Designing a minibinder for DNA polymerase III subunit theta

The target is theta, a small subunit of the bacterial replicative DNA polymerase III, here from Dickeya. The site combines hydrophobic and charged residues on its helices and neighbouring loops.

Target sequence: MYNIAEKTEDERNKINVDLAASGVAYRERLNIPVIPKDIEEKQPEYLKTYFRERLEHYRQVSKTLPKADSPEYASMRDDVPPSK

Starting minibinder, 93 residues: SRKEKIEELIELVSLVIKILSKFKNGKKSPVSKKVKKKIKKVLKFIRKFVGRASPEINALVKFIKKLIKKGVDPEKIRDYLLLLINGLKFIIQ

In silico complex, binder last:
Amino acid sequence: MYNIAEKTEDERNKINVDLAASGVAYRERLNIPVIPKDIEEKQPEYLKTYFRERLEHYRQVSKTLPKADSPEYASMRDDVPPSK
Amino acid sequence: SRKEKIEELIELVSLVIKILSKFKNGKKSPVSKKVKKKIKKVLKFIRKFVGRASPEINALVKFIKKLIKKGVDPEKIRDYLLLLINGLKFIIQ
């Protein structure tokens, strides 16, 4: 484990919380089973409020994304070869 | 294998996220030329190896490229890179 300072560990913990929160929002948008409370419980206690705030943030970011099969994605797939 | 290539790409995106997280230390300056070039290179590989299998990943890559071109702040780029990592992880699950 490389550690520059204890402040680096705090930044790392916050990045891990952002990854977990964005992961929950990602799965929710795709209707993949996830229990947000179980993910929250894995976070450090002092970052659980941060997790909840970031989860809501990523839920909003996810709403701005078109669905995978939308016409908007079709127009953006100009480099994708035929799948047949 | 494709799984191993995608895991390598996840590692590269994770490094970019760490770099962009350092900009949160009170600075909203644009991402440097070197960081932009690194991001674009990683996105090119992701599109090449994954874009056919996942229209969502392809769309995320295009959105991030658009954000880089417009010079938006690093936190916005970071948000979409976090979603991109989760998309890549889901593909190899």

All structures and outcomes here come from computational prediction and scoring of the interface, not from measurement. Each mutant is compared with the parent sequence, meaning the best design so far, and its swaps are dropped unless stated otherwise.

Q: What do D79N and Q93R do together?

A: The modelled interaction gets much weaker. In the parent sequence, Asp79 on helix 4 forms a salt bridge with target Arg54, hydrogen-bonds to His57 and packs against His57 and Tyr58, while the binder's terminal Gln93 only grazes target Arg27. The mutant cannot be placed reliably, and this pairing does not separate the swaps.

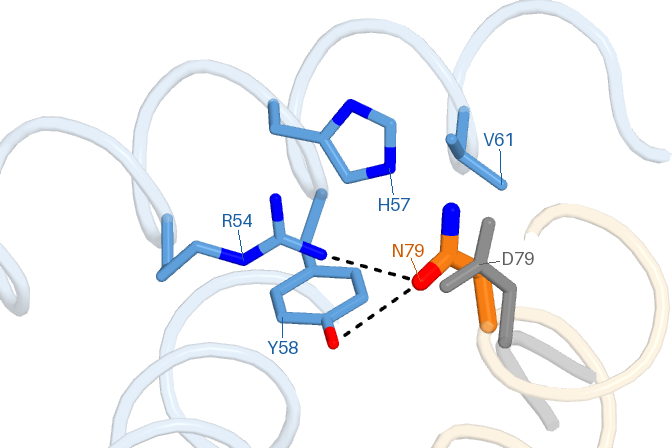
D79N, with the old side chain gray, the new one orange, and target Arg54, His57, Tyr58 and Val61 blue. Each close-up shows one of several predicted models, with close polar atoms joined by dashes; some don't hold up in repeat predictions, and the text doesn't count them.

Q: How does L82H fare?

A: It is expected to be a much weaker binder. Leu82, on binder helix 4, rests against target Asp18, Leu19 and Tyr58. Histidine gives no dependable pose, perhaps because its polar ring fits this patch poorly.

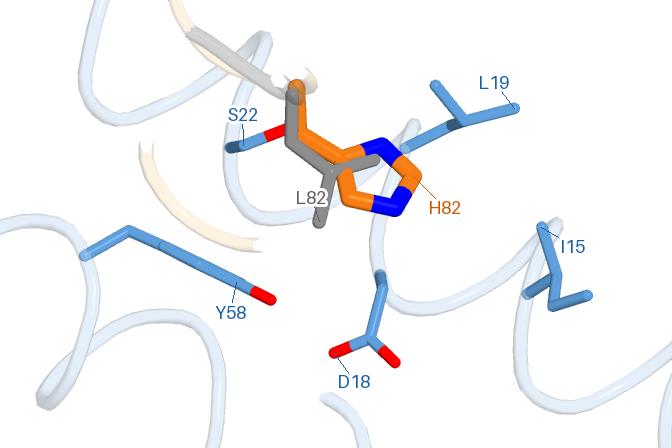
L82H, overlaid on the earlier pose, with target Asp18, Leu19 and Tyr58.

Q: What about L82A with F90P?

A: This mutant is far inferior by the score, with no trustworthy pose. Alanine removes most of Leu82's packing surface. Proline takes away a ring lying against target Tyr26 and Ile32, and may distort binder helix 4. Either could be responsible.

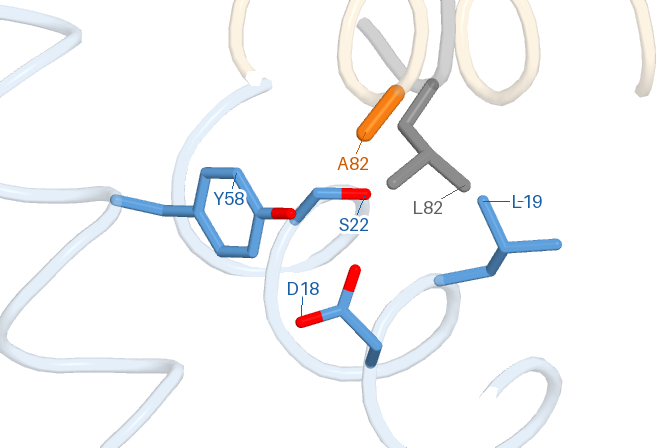
L82A beside target Asp18, Leu19, Ser22 and Tyr58.

Q: What happens with Y80S?

A: The modelled interface deteriorates. Tyr80, on binder helix 4, covers target Val61 and Leu65 and hydrogen-bonds to Thr64. Serine, probably too short, keeps none of this, and a new salt bridge from binder Glu75 to target Arg54 does not compensate.

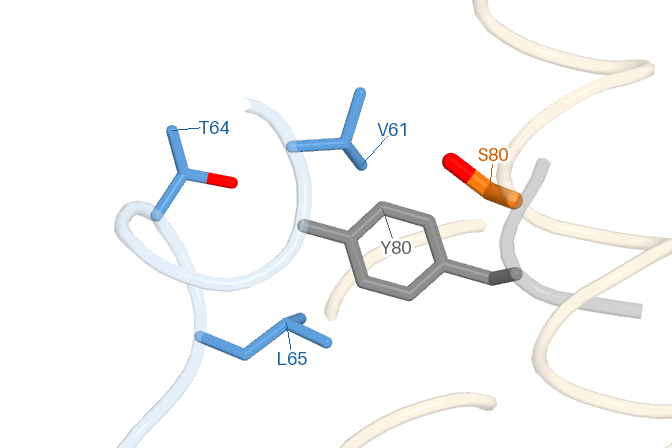
Y80S with target Val61, Thr64 and Leu65.

Q: What does R78V do?

A: The modelled interaction gets weaker. Arg78, on binder helix 4, forms a salt bridge with target Asp18 while sitting near the like-charged Arg54. Valine makes no lasting contact, suggesting that the bridge is worth more than any repulsion costs.

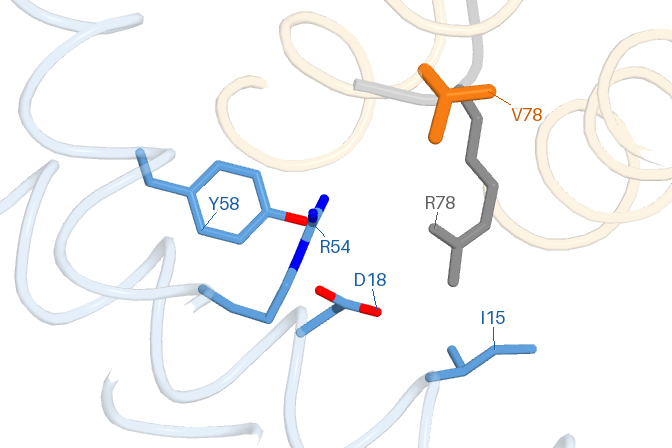
R78V near target Ile15, Asp18, Arg54 and Tyr58.

Q: And R78A?

A: It is expected to be a much weaker binder, and its placement is uncertain. Alanine also cannot pair with target Asp18, but the contacts do not explain why it fares worse than valine.

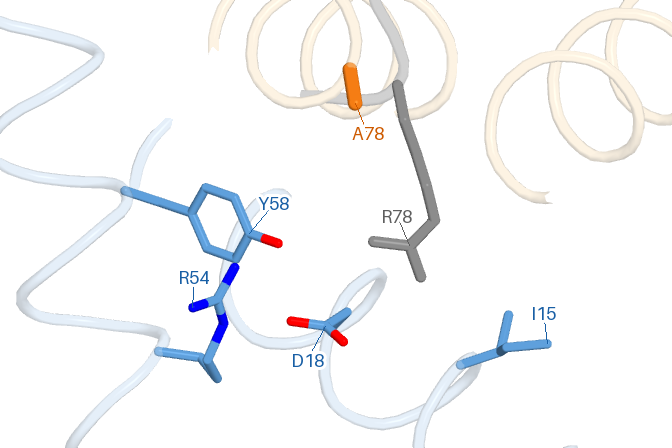
R78A near target Ile15, Asp18, Arg54 and Tyr58.

Q: What is the effect of F63L?

A: The score is essentially unchanged. Phe63, on binder helix 3, packs against target Leu65, which leucine only brushes. The ring seems dispensable in this parent sequence.

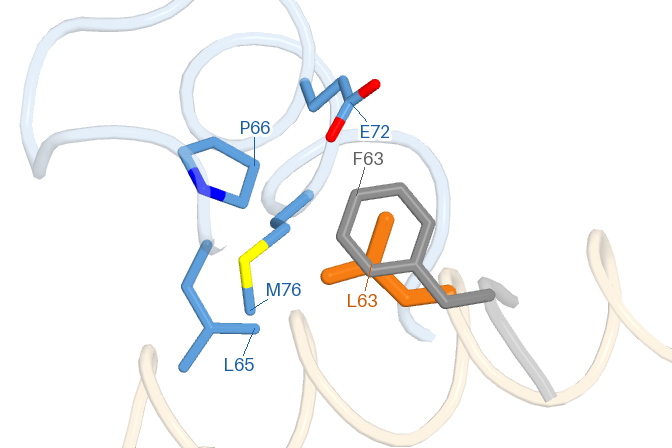
F63L with target Leu65, Pro66, Glu72 and Met76.

Q: How does D79T compare?

A: The modelled interface deteriorates sharply, leaving no reliable pose. Threonine can hydrogen-bond, but it lacks the charge that pairs binder Asp79 with target Arg54, a likely cause.

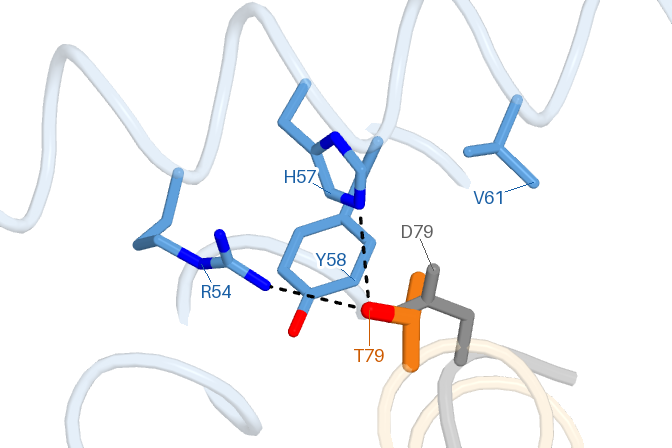
D79T beside target Arg54, His57, Tyr58 and Val61.

Q: And D79Q?

A: It too is far inferior by the score and cannot be placed with confidence. A longer, neutral amide apparently cannot replace the binder's carboxylate beside target Arg54 and His57.

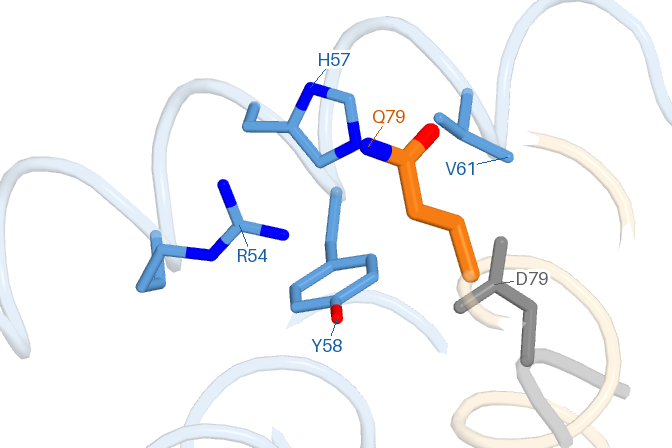
D79Q beside target Arg54, His57, Tyr58 and Val61.

Q: What comes of combining F63A and R78K?

A: The modelled interaction gets weaker. Binder Ala63 merely skims target Leu65, and Lys78, although still positive, loses the bridge to target Asp18. Arginine's reach and shape may matter, but neither swap is tested alone.

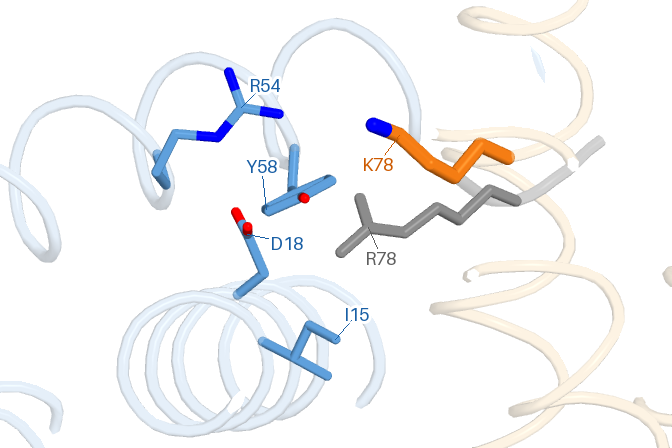
R78K near target Ile15, Asp18, Arg54 and Tyr58.

Q: What does D79N do by itself?

A: It is expected to be a much weaker binder, again without a dependable pose, so the earlier loss does not require Q93R. Asparagine keeps nearly the shape of aspartate but is neutral, which points to the charge facing target Arg54 as the important feature.

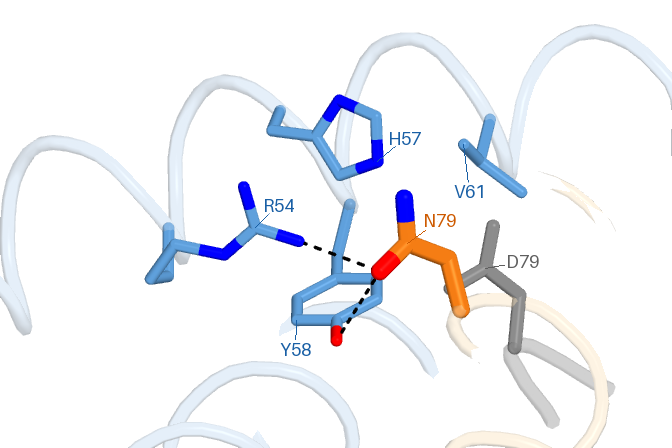
D79N with target Arg54, His57, Tyr58 and Val61.

Q: How does R52G fare?

A: It scores about level with the parent sequence. Arg52, on binder helix 2, only grazes target Val80, Pro81 and Pro82, so glycine, which makes no regular contact, seems to give up little.

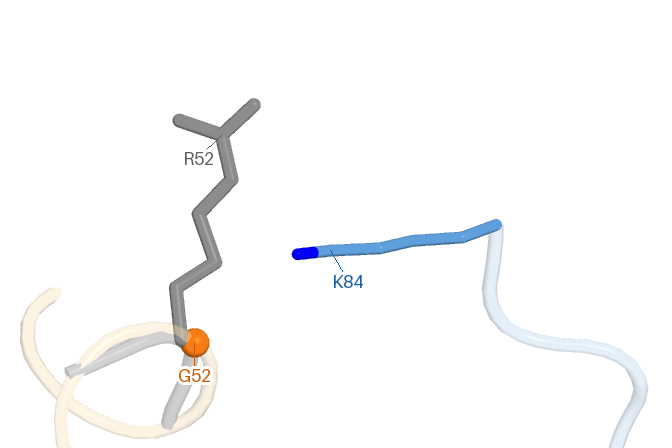
R52G, with the old binder overlaid on the new pose, near target Lys84.

Q: What about G51I with F63L?

A: The modelled interaction stays much the same. Position 51, on binder helix 2, does not engage the target with either side chain. Binder Leu63 here packs against target Leu65, as phenylalanine does.

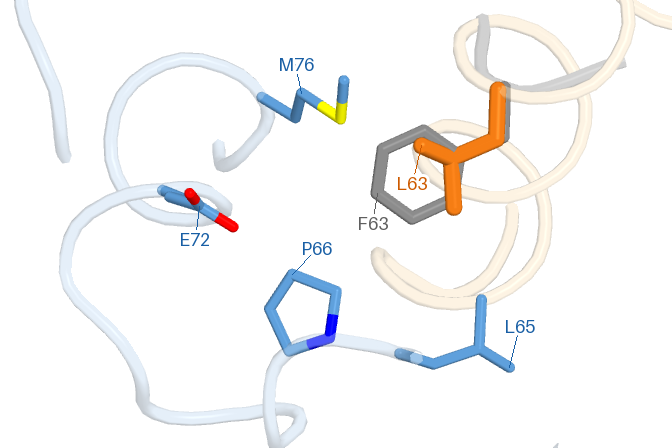
F63L beside target Leu65, Pro66, Glu72 and Met76.

Q: What happens with L83V?

A: The modelled interface improves greatly, and this mutant becomes the parent sequence. On binder helix 4, Leu83 touches target Val61, whereas valine meets Tyr26 and Leu65. Binder Glu56 gains packing with target Tyr73, while binder Leu60 and Phe63 lose target Leu65, and binder Leu82 loses target Asp18. The smaller side chain may let the helices settle differently, though these exchanges do not clearly explain so large a gain.

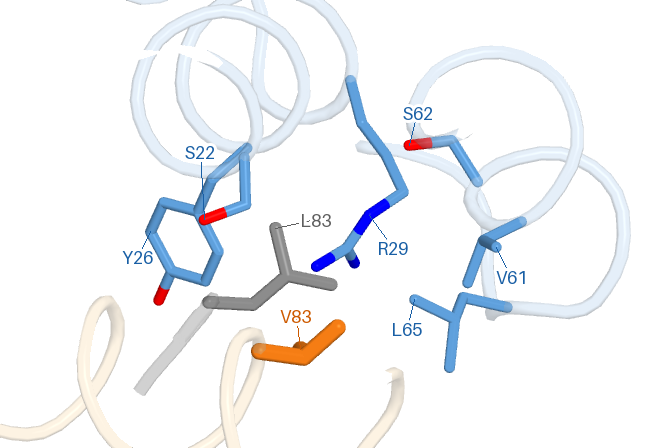
L83V among target Tyr26, Val61 and Leu65.

Q: What does A59M do?

A: It is expected to be a stronger binder and is carried forward with Val83. Ala59, on binder helix 3, has no persistent contact in the current parent sequence. Methionine reaches target Leu65, Pro66 and Tyr73, plausibly burying more nonpolar surface with its long, flexible chain. Binder Glu56 also gains a hydrogen bond to that tyrosine.

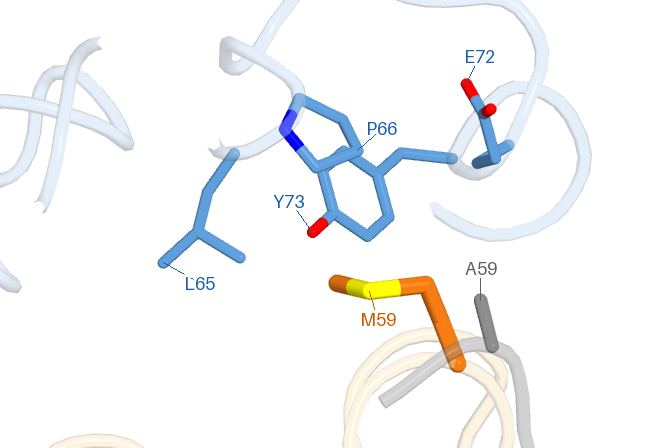
A59M with target Leu65, Pro66, Glu72 and Tyr73.

Q: What do L67Q and V83F do together?

A: The modelled interaction gets stronger, and both swaps join the parent sequence. Binder Phe83 keeps valine's contacts with target Tyr26 and Leu65 and adds Ala25, Tyr58, Val61 and Ser62. Position 67, on binder helix 3, makes no stable contact before or after. The pose shifts: binder Glu56 trades target Tyr73 for Tyr26 and Leu30, and binder Met59 trades target Leu65 for Ala68. The ring may fill a pocket between the target's helices, but neither swap's share is isolated.

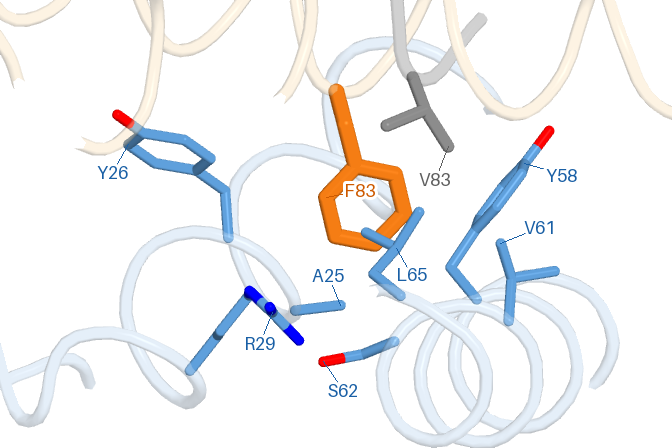
V83F among target Ala25, Tyr26, Tyr58, Val61, Ser62 and Leu65.

Q: What about K22E with R47G?

A: The score hardly moves. Position 22, on binder helix 1, has no consistent target contact with either charge, and glycine removes only a glancing touch between helix 2's Arg47 and target Arg77. Binder Lys62 loses its hydrogen bond to the target's Ser75 backbone, and binder Phe63 leaves target Tyr73, at little apparent cost.

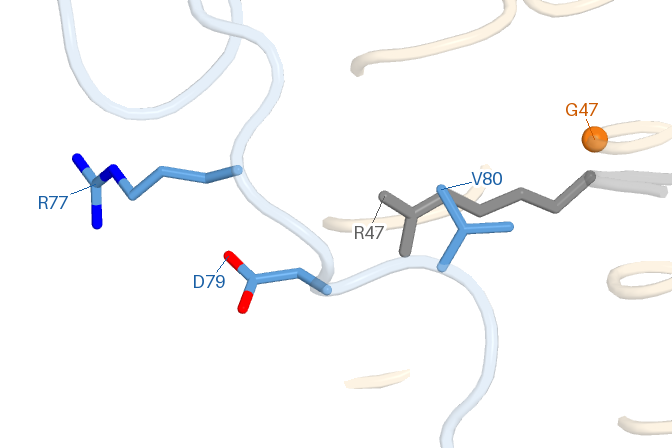
R47G near target Arg77, Asp79 and Val80.

Q: How does N86Y compare?

A: It is far inferior by the score. Asn86, on binder helix 4, hydrogen-bonds to target Ser22 and the backbone of Leu19 while nestling against Gly23 and Tyr26. Tyrosine retains that packing and adds a hydrogen bond and packing with target Arg27, but loses both original bonds. A compact amide probably suits this close approach better.

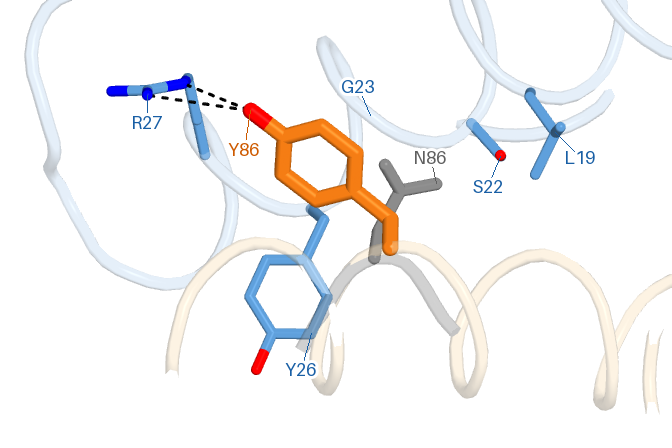
N86Y with target Leu19, Ser22, Gly23, Tyr26 and Arg27.

Q: What is the effect of E56A?

A: The modelled interface deteriorates. Glu56, on binder helix 3, forms a salt bridge with target Arg29 and lies against Tyr26 and Leu30. Alanine loses all of this, which probably explains the decline. The pose also shifts: binder Phe90 gains target Tyr26, but binder Met59 loses target Ala68, and binder Lys62 loses target Tyr73 and Ser75.

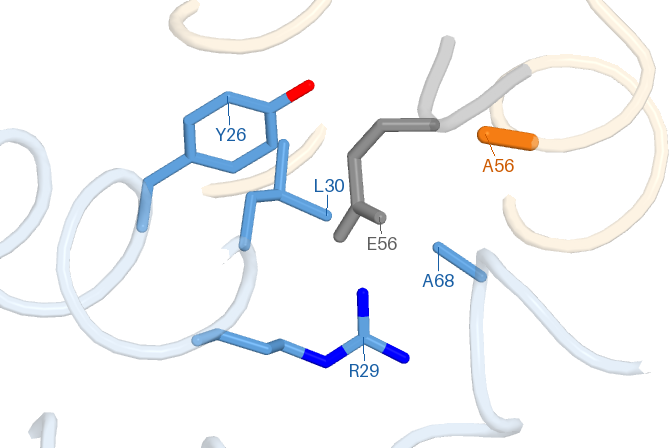
E56A near target Tyr26, Arg29, Leu30 and Ala68.

The best design carries A59M, L67Q and L83F, and is expected to be a much stronger binder than the start.

Final sequence: SRKEKIEELIELVSLVIKILSKFKNGKKSPVSKKVKKKIKKVLKFIRKFVGRASPEINMLVKFIKKQIKKGVDPEKIRDYLLFLINGLKFIIQ

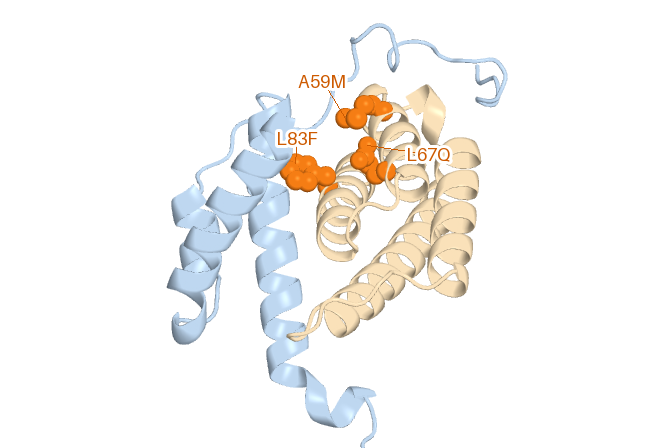
The final complex, with the target pale blue, the binder pale orange and the changed side chains as orange spheres.

Q: What does this target want from a binder?

A: The predictions favor a hydrophobic face on helix 4: Leu82 against target Leu19 and Tyr58, Tyr80 over target Val61 and Leu65, and a nonpolar residue at 83 that reaches target Tyr26 and Leu65. Valine serves there, and phenylalanine, tested only with L67Q, features in the best design. On helix 3, Met59 extends the packing to target Pro66 and Tyr73.

Around this core they favor specific polar pairs: binder Asp79 with target Arg54 and His57, binder Arg78 with target Asp18, binder Glu56 with target Arg29, and binder Asn86 with target Ser22 and the Leu19 backbone. They disfavor neutralizing Asp79, shortening Arg78, Tyr80 or Glu56, and placing histidine at 82 or tyrosine at 86. Leucine at 63 and the swaps tried on helices 1 and 2 make little predicted difference.